# Nanobody mutations against the phosphodiesterase YhjH

The target is the cyclic di-GMP phosphodiesterase YhjH from Yokenella regensburgei.

Target sequence: MTRDVFVTLNIDDEIADYILDNQDIAEFLLQHRFLRLEIDEAFSEFHSKSKMIKLRMLSQLSHLWLGGFGGGLTNLTLLERVSFEYIKLDRLFFLSHFDTHSLYHLCSYASRSSQGIIVDGVDNEEQQQASWALGAVAASGELWKPLNYCAGE

Starting nanobody, numbered sequentially along the chain: QVQLQESGGGLVQPGGSLRLSCAASGLTDDILAMGWFRQAPGKEREFVAMILTVNGATDYADSVKGRFTISRDNGKNTVYLQMDSLKPEDTAVYYCAASDVATPERRDPSAYTSWGQGTQVTVSS

In silico complex, binder last:
């Protein structure tokens, strides 16, 4: 049996620029393959018509994770333009919509565009069942204490 | 379509130096990385070095780190591999490779979309 352990680094636009401007940091990421860069909805390229140049450059250094999905971002064409390894649902968005057809369809699309969906905010068995129905590959919340396991397929 | 042409291979004594060149032509605007791989007889093609076109970040195989240096020209369509302190174990066909795919998996040959024909490097007394 093999296990993959990842460490995610949450980055914003300023940190992304720093990484891209500092060759030593870029080389550190290339050499430490367990590191991942997590981007959320506030990242500027999600809100512009840019060619996604920063995200493309970051993707050359590390696999990217999308955090806070659904919290304000509804443009699914971005998932076709940028390859995310895992997509983490926004906690509030999941808690508010877990029993809706709209979230189901969104997660089905996101799962086909990535290695899977991660759900944060699973605090009871109803929410656990909803996370499985959405196709989540990992979850966290009060039901499981801290997330102790990074699953690969 | 990108075409890659290697040059600079040859015969050299142990401890000597060579500089390989790889010129890219064709649809080069989308190249994100260029690198070098090598293949000795009876062995699989192995990673040597790569350089990103965007910021010049480099990576090297452990076996060549400190002895080989990859670099890129100002026009960004030619990469070089300066090989110093050469050993008989460095004897191989050296292949230039280029990629237009945004991936961090640059040590894997499958991450590269264009390949040169190869240039022979022989390190022998």
């Amino acid at each position: 049996m093999t296990r993959d352990v990842f460490v995610t680094l949450n980055i914003d636009d300023e940190i992304a620029d720093y990484i891209l401007d500092n060759q030593d940091i870029a080389e550190f990421l290339l050499q430490h393959r367990f590191l991942r860069l997590e981007i959320d909805e506030a990242f500027s390229e999600f809100h512009s018509k840019s060619k996604m140049i920063k995200l493309r450059m970051l993707s050359q250094l590390s696999h990217l994770w999308l955090g806070g999905f659904g919290g304000g971002l509804t443009n699914l064409t971005l998932l076709e333009r940028v390859s995310f390894e895992y997509i983490k649902l926004d906690r509030l968005f999941f808690l508010s919509h877990f029993d809706t057809h709209s979230l189901y369809h969104l997660c089905s699309y996101a799962s086909r565009s990535s290695q899977g969906i991660i759900v944060d905010g699973v605090d009871n068995e109803e929410q656990q069942q909803a996370s499985w129905a959405l196709g989540a590959v990992a979850a966290s919340g009060e039901l499981w204490k801290p997330l102790n396991y990074c699953a690969g397929e | 379509q990108v075409q890659l042409q290697e040059s600079g291979g040859g015969l050299v004594q142990p401890g000597g130096s060579l500089r390989l060149s790889c010129a890219a032509s064709g649809l080069t605007d989308d190249i994100l990385a260029m690198g070098w791989f090598r293949q000795a007889p009876g062995k699989e093609r192995e990673f040597v070095a790569m350089i990103l076109t965007v910021n010049g970040a480099t990576d090297y195989a452990d076996s060549v780190k400190g002895r080989f240096t990859i670099s890129r020209d100002n026009g960004k369509n030619t990469v070089y591999l300066q090989m110093d302190s050469l050993k008989p174990e460095d004897t191989a066909v050296y292949y230039c490779a280029a990629s237009d795919v945004a991936t961090p998996e640059r040590r894997d040959p499958s991450a590269y979309t264009s390949w040169g024909q190869g240039t022979q490097v022989t390190v022998s007394s």

All structures and binding outcomes described here are computed predictions, with no affinity measurements behind them.

## The CDR3 and CDR2 contact patches

The first design carries Pro104Asn in the nanobody's CDR3. The proline rests against target Leu61, Ser62 and His63, where a helix gives way to a loop, and its backbone hydrogen-bonds to target Arg33. With asparagine, the modelled interaction gets weaker. This happens even though Asn104 keeps those contacts and adds hydrogen bonds to target Arg33, His63 and the backbone of Ser59 and Ser62. Proline's ring may hold CDR3 in a useful shape, a benefit that extra polar contacts do not replace.

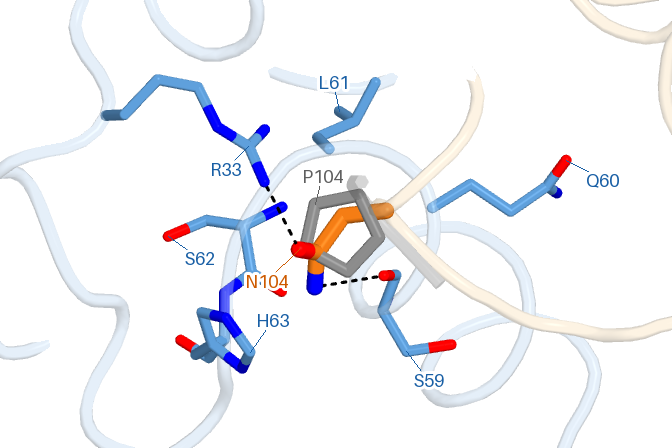
Pro104Asn, with the old side chain in gray, the new one in orange, and target Arg33 and Ser59 through His63 in blue. Each close-up shows one of several predicted models, with close polar atoms joined by dashes; a bond that most other predictions lack is treated as absent in the text.

Val54Ala shortens a CDR2 side chain that lies against Met57 on a target helix. The mutation is predicted to be harmless but brings no gain, so the starting sequence remains the current lead. Ala54 only grazes Met57, and binder Arg107 now sits near the like-charged target Arg33. Valine's small contact probably contributes little.

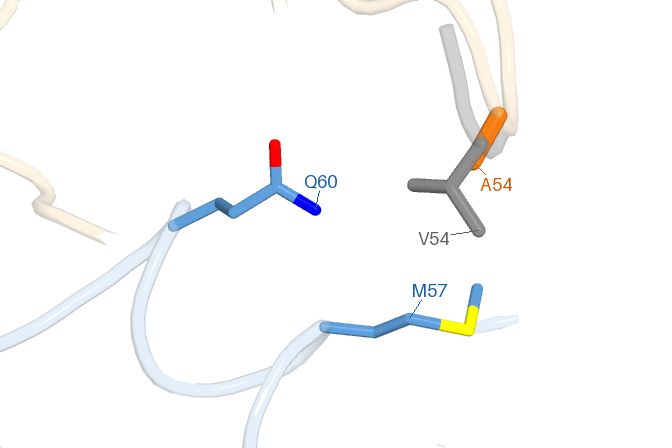
Val54Ala, shown with target Met57 and Gln60.

Pro104Ile puts a branched hydrophobic residue in place of the proline that meets target Arg33 and Leu61 through His63. This design is far inferior by the score. The complex cannot be modelled with confidence, so no new contacts can be assigned. Losing the ring's constraint while adding a branch next to the backbone may disturb the loop.

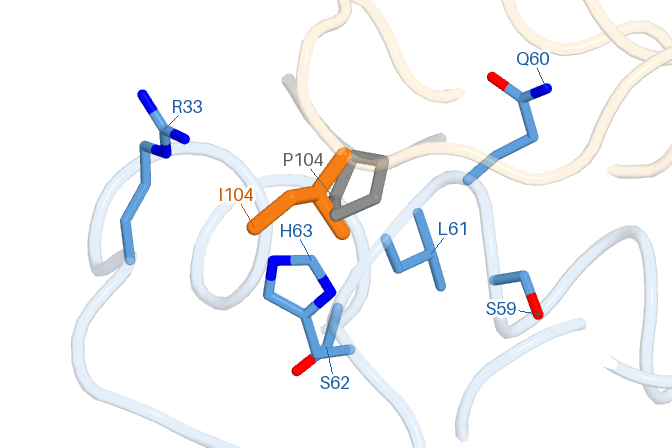
Pro104Ile, shown with target Arg33 and Ser59 through His63.

Val54Phe introduces an aromatic ring where valine packs only against target Met57. The mutation is predicted to boost binding, and the design becomes the current lead. Phe54 reaches target Leu20, Met57, Gln60 and Leu61, spanning a largely hydrophobic patch formed by neighboring helices. Covering this surface likely outweighs the accompanying changes: binder Leu52 loses contact with Gln60, and binder Arg107 approaches target Arg33.

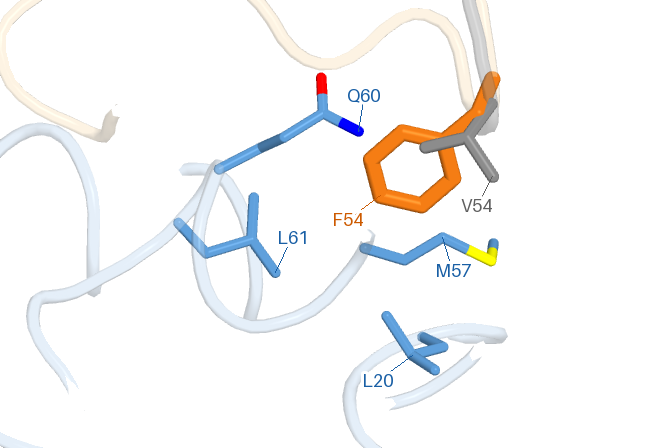
Val54Phe, shown with target Leu20, Met57, Gln60 and Leu61.

Glu105Tyr, made on the Phe54 lead, replaces a CDR3 glutamate that forms a salt bridge with target Arg33 and both packs against and hydrogen-bonds to His63. The change is predicted to be harmful, and Glu105 stays. Tyrosine preserves the His63 contacts but has no charge to pair with the arginine. Elsewhere, binder Ala57 meets target Glu27, while Pro104 slips off target Leu61. The missing salt bridge is the most likely cause.

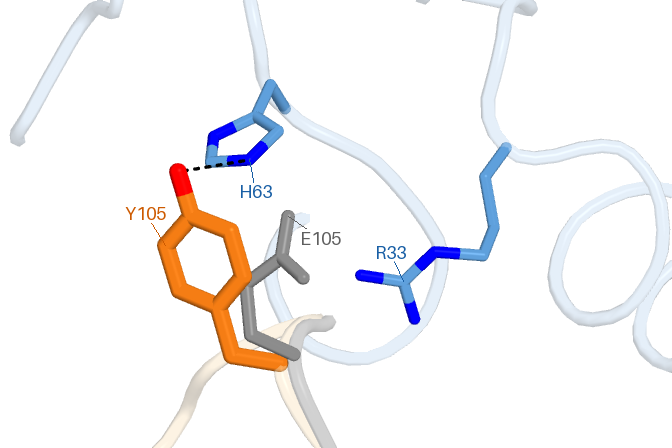
Glu105Tyr, shown with target Arg33 and His63.

The next design, Pro104Tyr, places a large aromatic residue where the current lead's proline contacts target Leu61, Ser62 and His63. The modelled interaction weakens, so proline is retained. Tyr104 extends its packing to target Leu30 and Arg33 and forms a backbone hydrogen bond with Ser59. Binder Met50 also touches Leu30, and binder Asp59 makes a salt bridge with target Arg33. These gains do not explain the result, but the decline with polar, branched and aromatic replacements alike suggests that proline's backbone geometry matters most here.

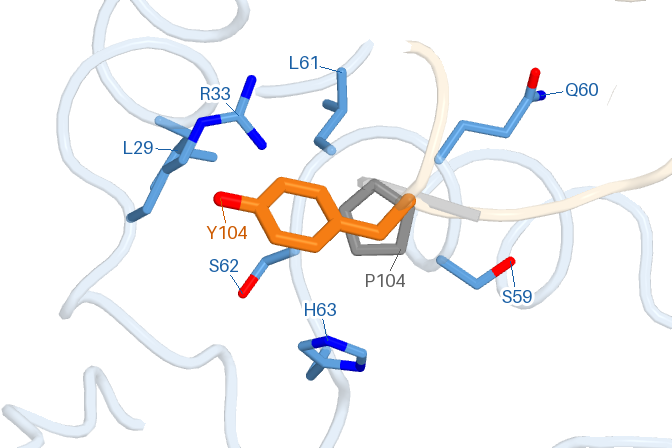
Pro104Tyr, shown with target Leu29, Arg33 and Ser59 through His63.

## CDR1 and CDR2 along the target helices

In CDR1, Leu32Gln exchanges a leucine lying against target Gln60 for a polar residue of similar size. Predicted binding is essentially unchanged, and the current lead keeps leucine. Gln32 hydrogen-bonds to Gln60 in place of the packing contact. The trade appears even, perhaps because the new bond only makes up for bonds that the amides would otherwise form with water.

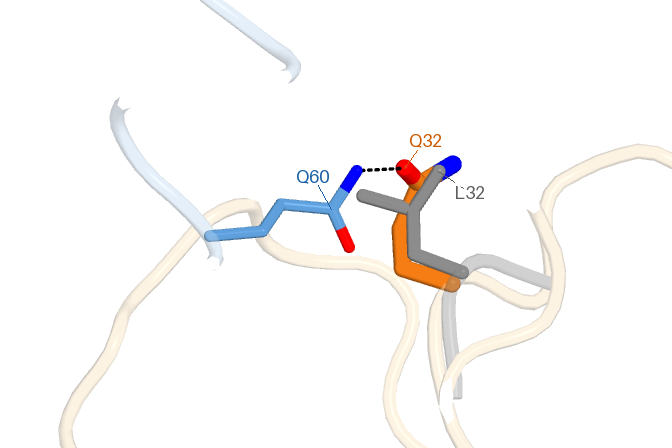
Leu32Gln, shown with target Gln60.

Asn55Tyr enlarges a CDR2 residue that only brushes target Leu20, Gln23 and Ala26. The mutation is predicted to diminish binding sharply and is discarded. Tyr55 makes only glancing contact with Leu20 and Gln23, while binder Met50 gains contact with target Leu30. The contacts do not account for so large a loss. Asparagine readily adopts the backbone angles of tight turns, so it may support the shape of CDR2 in a way that a bulky ring cannot.

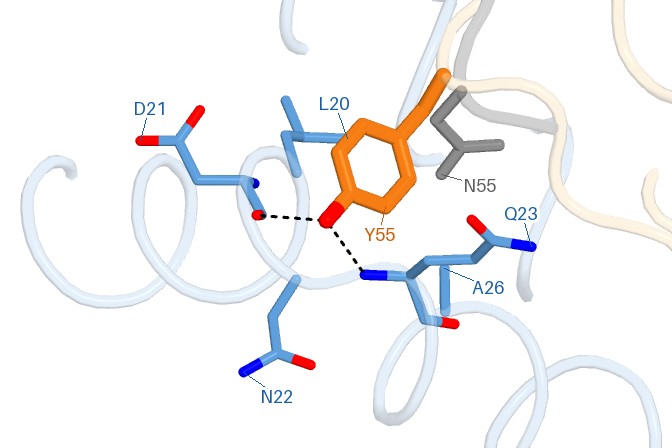
Asn55Tyr, shown with target Leu20 through Gln23 and Ala26.

With Leu32Thr, the CDR1 leucine next to target Gln60 becomes smaller and gains a hydroxyl group. This design is neither superior nor inferior by the score, and it is not adopted. Thr32 still packs against Gln60, a modest contact that apparently does not require leucine's length or hydrophobicity.

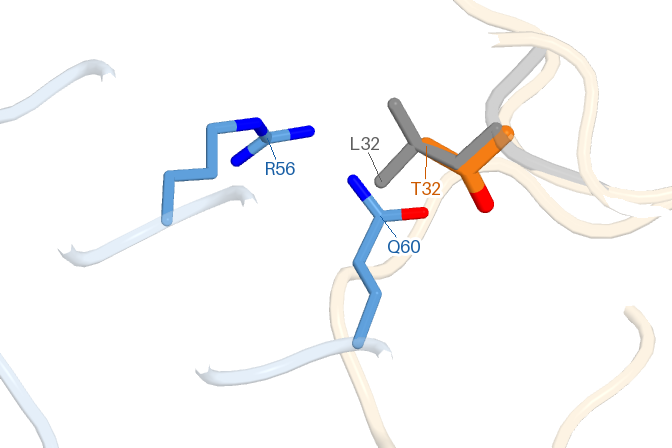
Leu32Thr, shown with target Arg56 and Gln60.

Phe54Arg substitutes a long, charged side chain for the ring that covers target Leu20, Met57, Gln60 and Leu61. The modelled interaction gets weaker, and Phe54 is kept. Arg54 still lies against Leu20 and Met57 and forms a salt bridge with target Asp21, but it gives up Gln60 and Leu61. The charge pair seems a poor substitute for broad aromatic packing on this mostly nonpolar patch.

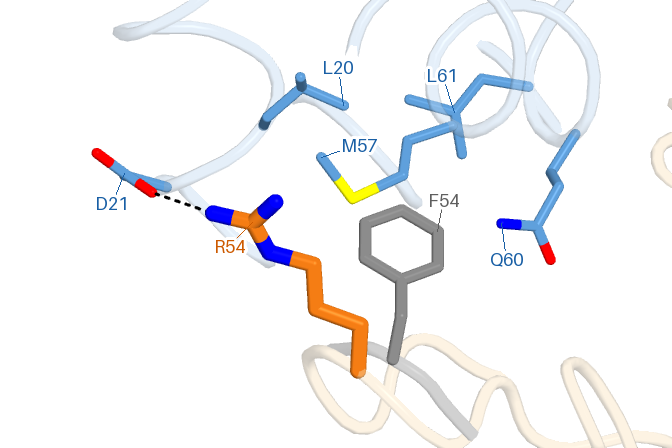
Phe54Arg, shown with target Leu20, Asp21, Met57, Gln60 and Leu61.

## The surface around target Gln60 and Leu20

Ala102Gln lengthens a CDR3 residue that makes only slight contact with target Arg56, Ser59 and Gln60. It is predicted to be harmless, with no advantage over the current lead, and is left out. Gln102 packs against Arg56 and hydrogen-bonds to Ser59. Meanwhile, binder Arg106 loses a hydrogen bond to Gln60, and binder Arg107 moves away from target Arg33. These gains and losses may roughly cancel.

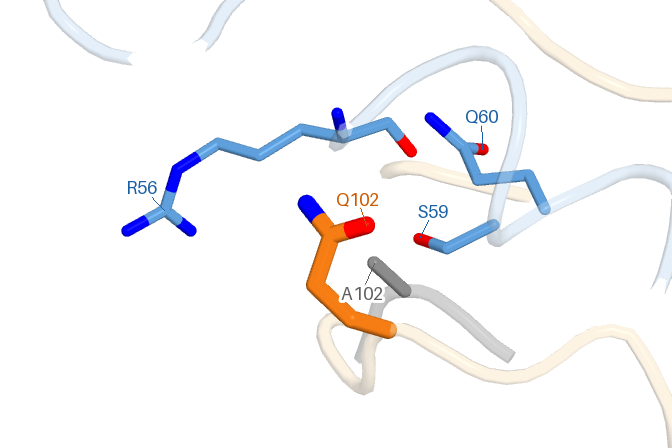
Ala102Gln, shown with target Arg56, Ser59 and Gln60.

Ala33Arg changes a CDR1 alanine that has no consistent contact with the target. The design is superior by the score and becomes the current lead, now carrying both Ala33Arg and Val54Phe. The nanobody's new Arg33, distinct from the target residue of the same number, hydrogen-bonds to target Gln60.

CDR2 contacts change as well: Leu52 regains target Gln60, Asn55 hydrogen-bonds to the backbone of target Leu20, and Ala57 packs against target Glu27. In exchange, binder Phe54 and Pro104 lose Leu61, and binder Arg106 loses its bond to Gln60. Arginine's reach lets an unused position engage the target, though the benefit may come partly from this wider resettling.

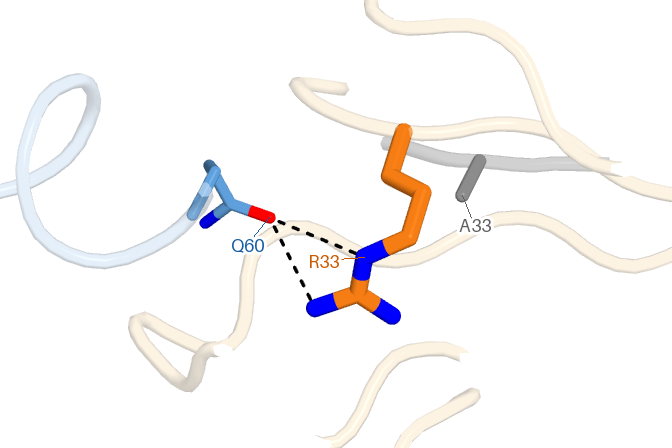
Ala33Arg, shown with target Gln60.

Phe54Leu keeps position 54 hydrophobic but removes the ring, which in the new lead contacts target Leu20, Met57 and Gln60. The mutation is predicted to be very harmful and is not carried forward. Leu54 retains only Met57. Hydrophobicity alone thus seems insufficient: valine, alanine and leucine all fail to reach Leu20, and arginine reaches it without covering Gln60. Of the residues tried, only phenylalanine spans the patch.

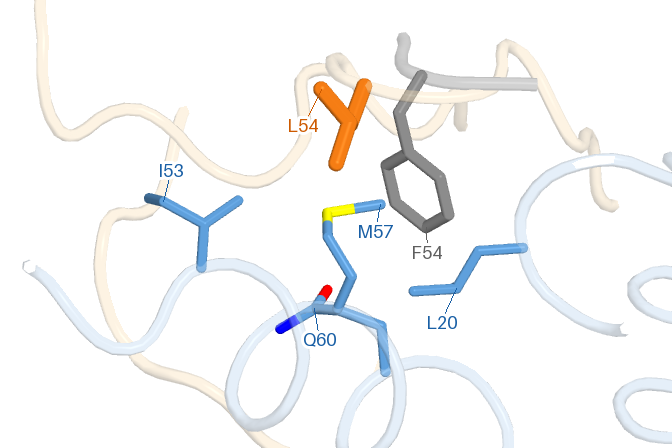
Phe54Leu, shown with target Leu20, Ile53, Met57 and Gln60.

In CDR3, Thr103Phe replaces a threonine that sits just within reach of target Ser59 and Gln60. Predicted binding diminishes, so threonine stays. Phe103 engages these residues no more closely than before, and the contacts offer no clear explanation. The ring may be left without a nonpolar partner, or it may alter the loop next to Pro104.

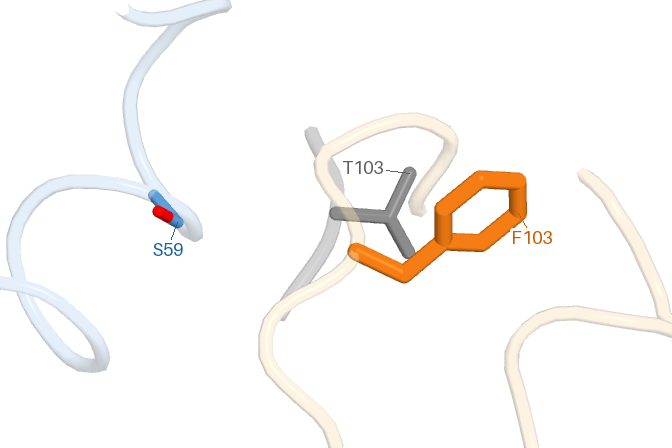
Thr103Phe, shown with target Ser59.

## CDR loops facing target Arg56 and Leu20

Ala102Ser adds a hydroxyl group to the CDR3 alanine, which in the current lead packs against target Arg56. The modelled interaction holds steady, and alanine is retained. Ser102 makes the same contact and gains no hydrogen bond to the target. Together with the glutamine result, this suggests a position that accepts polar side chains without rewarding them.

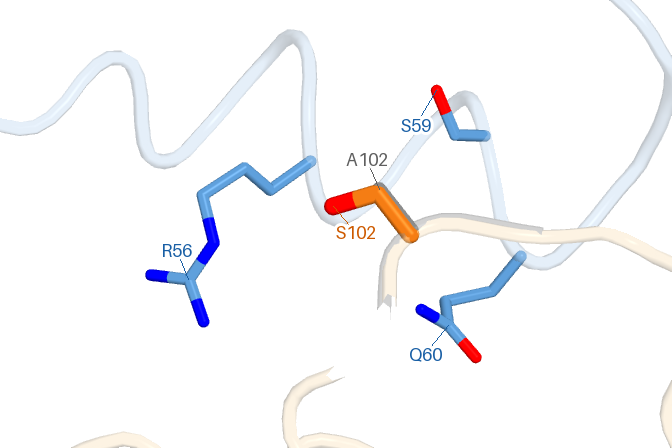
Ala102Ser, shown with target Arg56, Ser59 and Gln60.

Leu32Phe enlarges the CDR1 leucine, which now lies along target Arg56, Met57 and Gln60. The mutation has no appreciable effect on predicted binding and is not kept. Phe32 preserves these contacts and extends along the helix to Ile53. Since glutamine, threonine and phenylalanine each match leucine, the position probably depends little on the exact side chain.

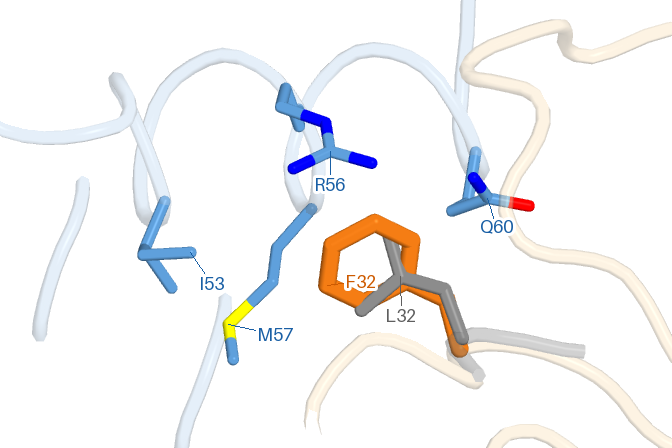
Leu32Phe, shown with target Ile53, Arg56, Met57 and Gln60.

Asn55His alters the CDR2 asparagine that hydrogen-bonds to the backbone of target Leu20 in the current lead. The modelled interaction becomes much weaker, and Asn55 stays. Histidine keeps that bond and adds packing against target Leu20 and Ala26, but neighboring residues lose contacts. Binder Phe54 leaves Gln60, and binder Thr58 loses its backbone and side-chain hydrogen bonds to target Glu27. As with tyrosine, a ring at this position may be incompatible with the preferred shape or placement of CDR2.

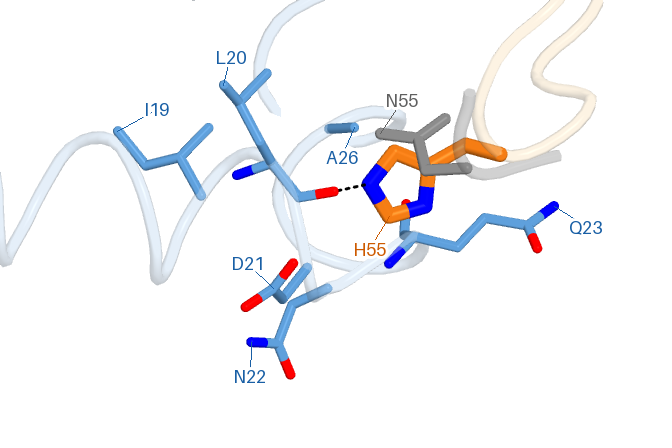
Asn55His, shown with target Ile19 through Gln23 and Ala26.

## The resulting interface

The best design overall combines Val54Phe and Ala33Arg. It is far superior to the starting nanobody by the score, and its interface is predicted with confidence.

Final nanobody sequence: QVQLQESGGGLVQPGGSLRLSCAASGLTDDILRMGWFRQAPGKEREFVAMILTFNGATDYADSVKGRFTISRDNGKNTVYLQMDSLKPEDTAVYYCAASDVATPERRDPSAYTSWGQGTQVTVSS

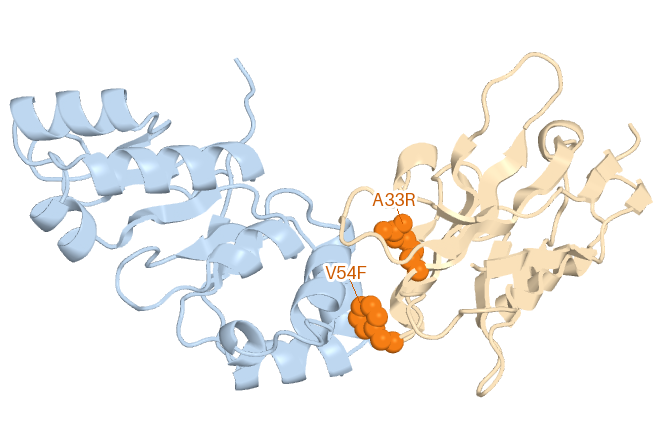
The whole final complex, with the target in pale blue, the nanobody in pale orange, and the side chains introduced by Ala33Arg and Val54Phe as orange spheres.

On the target's helical face, the predictions favor an aromatic ring at binder position 54, covering Leu20, Met57 and Gln60. They also favor a long hydrogen-bond donor, arginine, at binder position 33 to reach Gln60. Beside the ring, a compact asparagine at position 55 bonds to the Leu20 backbone, while binder Gly56 and Thr58, neither of which was varied, hydrogen-bond to target Gln23 and Glu27, respectively.

At the target loops bearing Arg33, Ser62 and His63, the predictions favor a rigid proline at binder position 104 and a negative charge at 105 to pair with the arginine. Binder positions 32 and 102 tolerate every replacement tried but gain from none.

The changes to avoid, by these predictions, are rings at binder positions 55 and 103, aliphatic or positively charged replacements for Phe54, and loss of Pro104 or the Glu105 charge. Added contacts alone are an unreliable guide for this target, which appears to reward them only when the binder's loops keep their shape and existing anchors.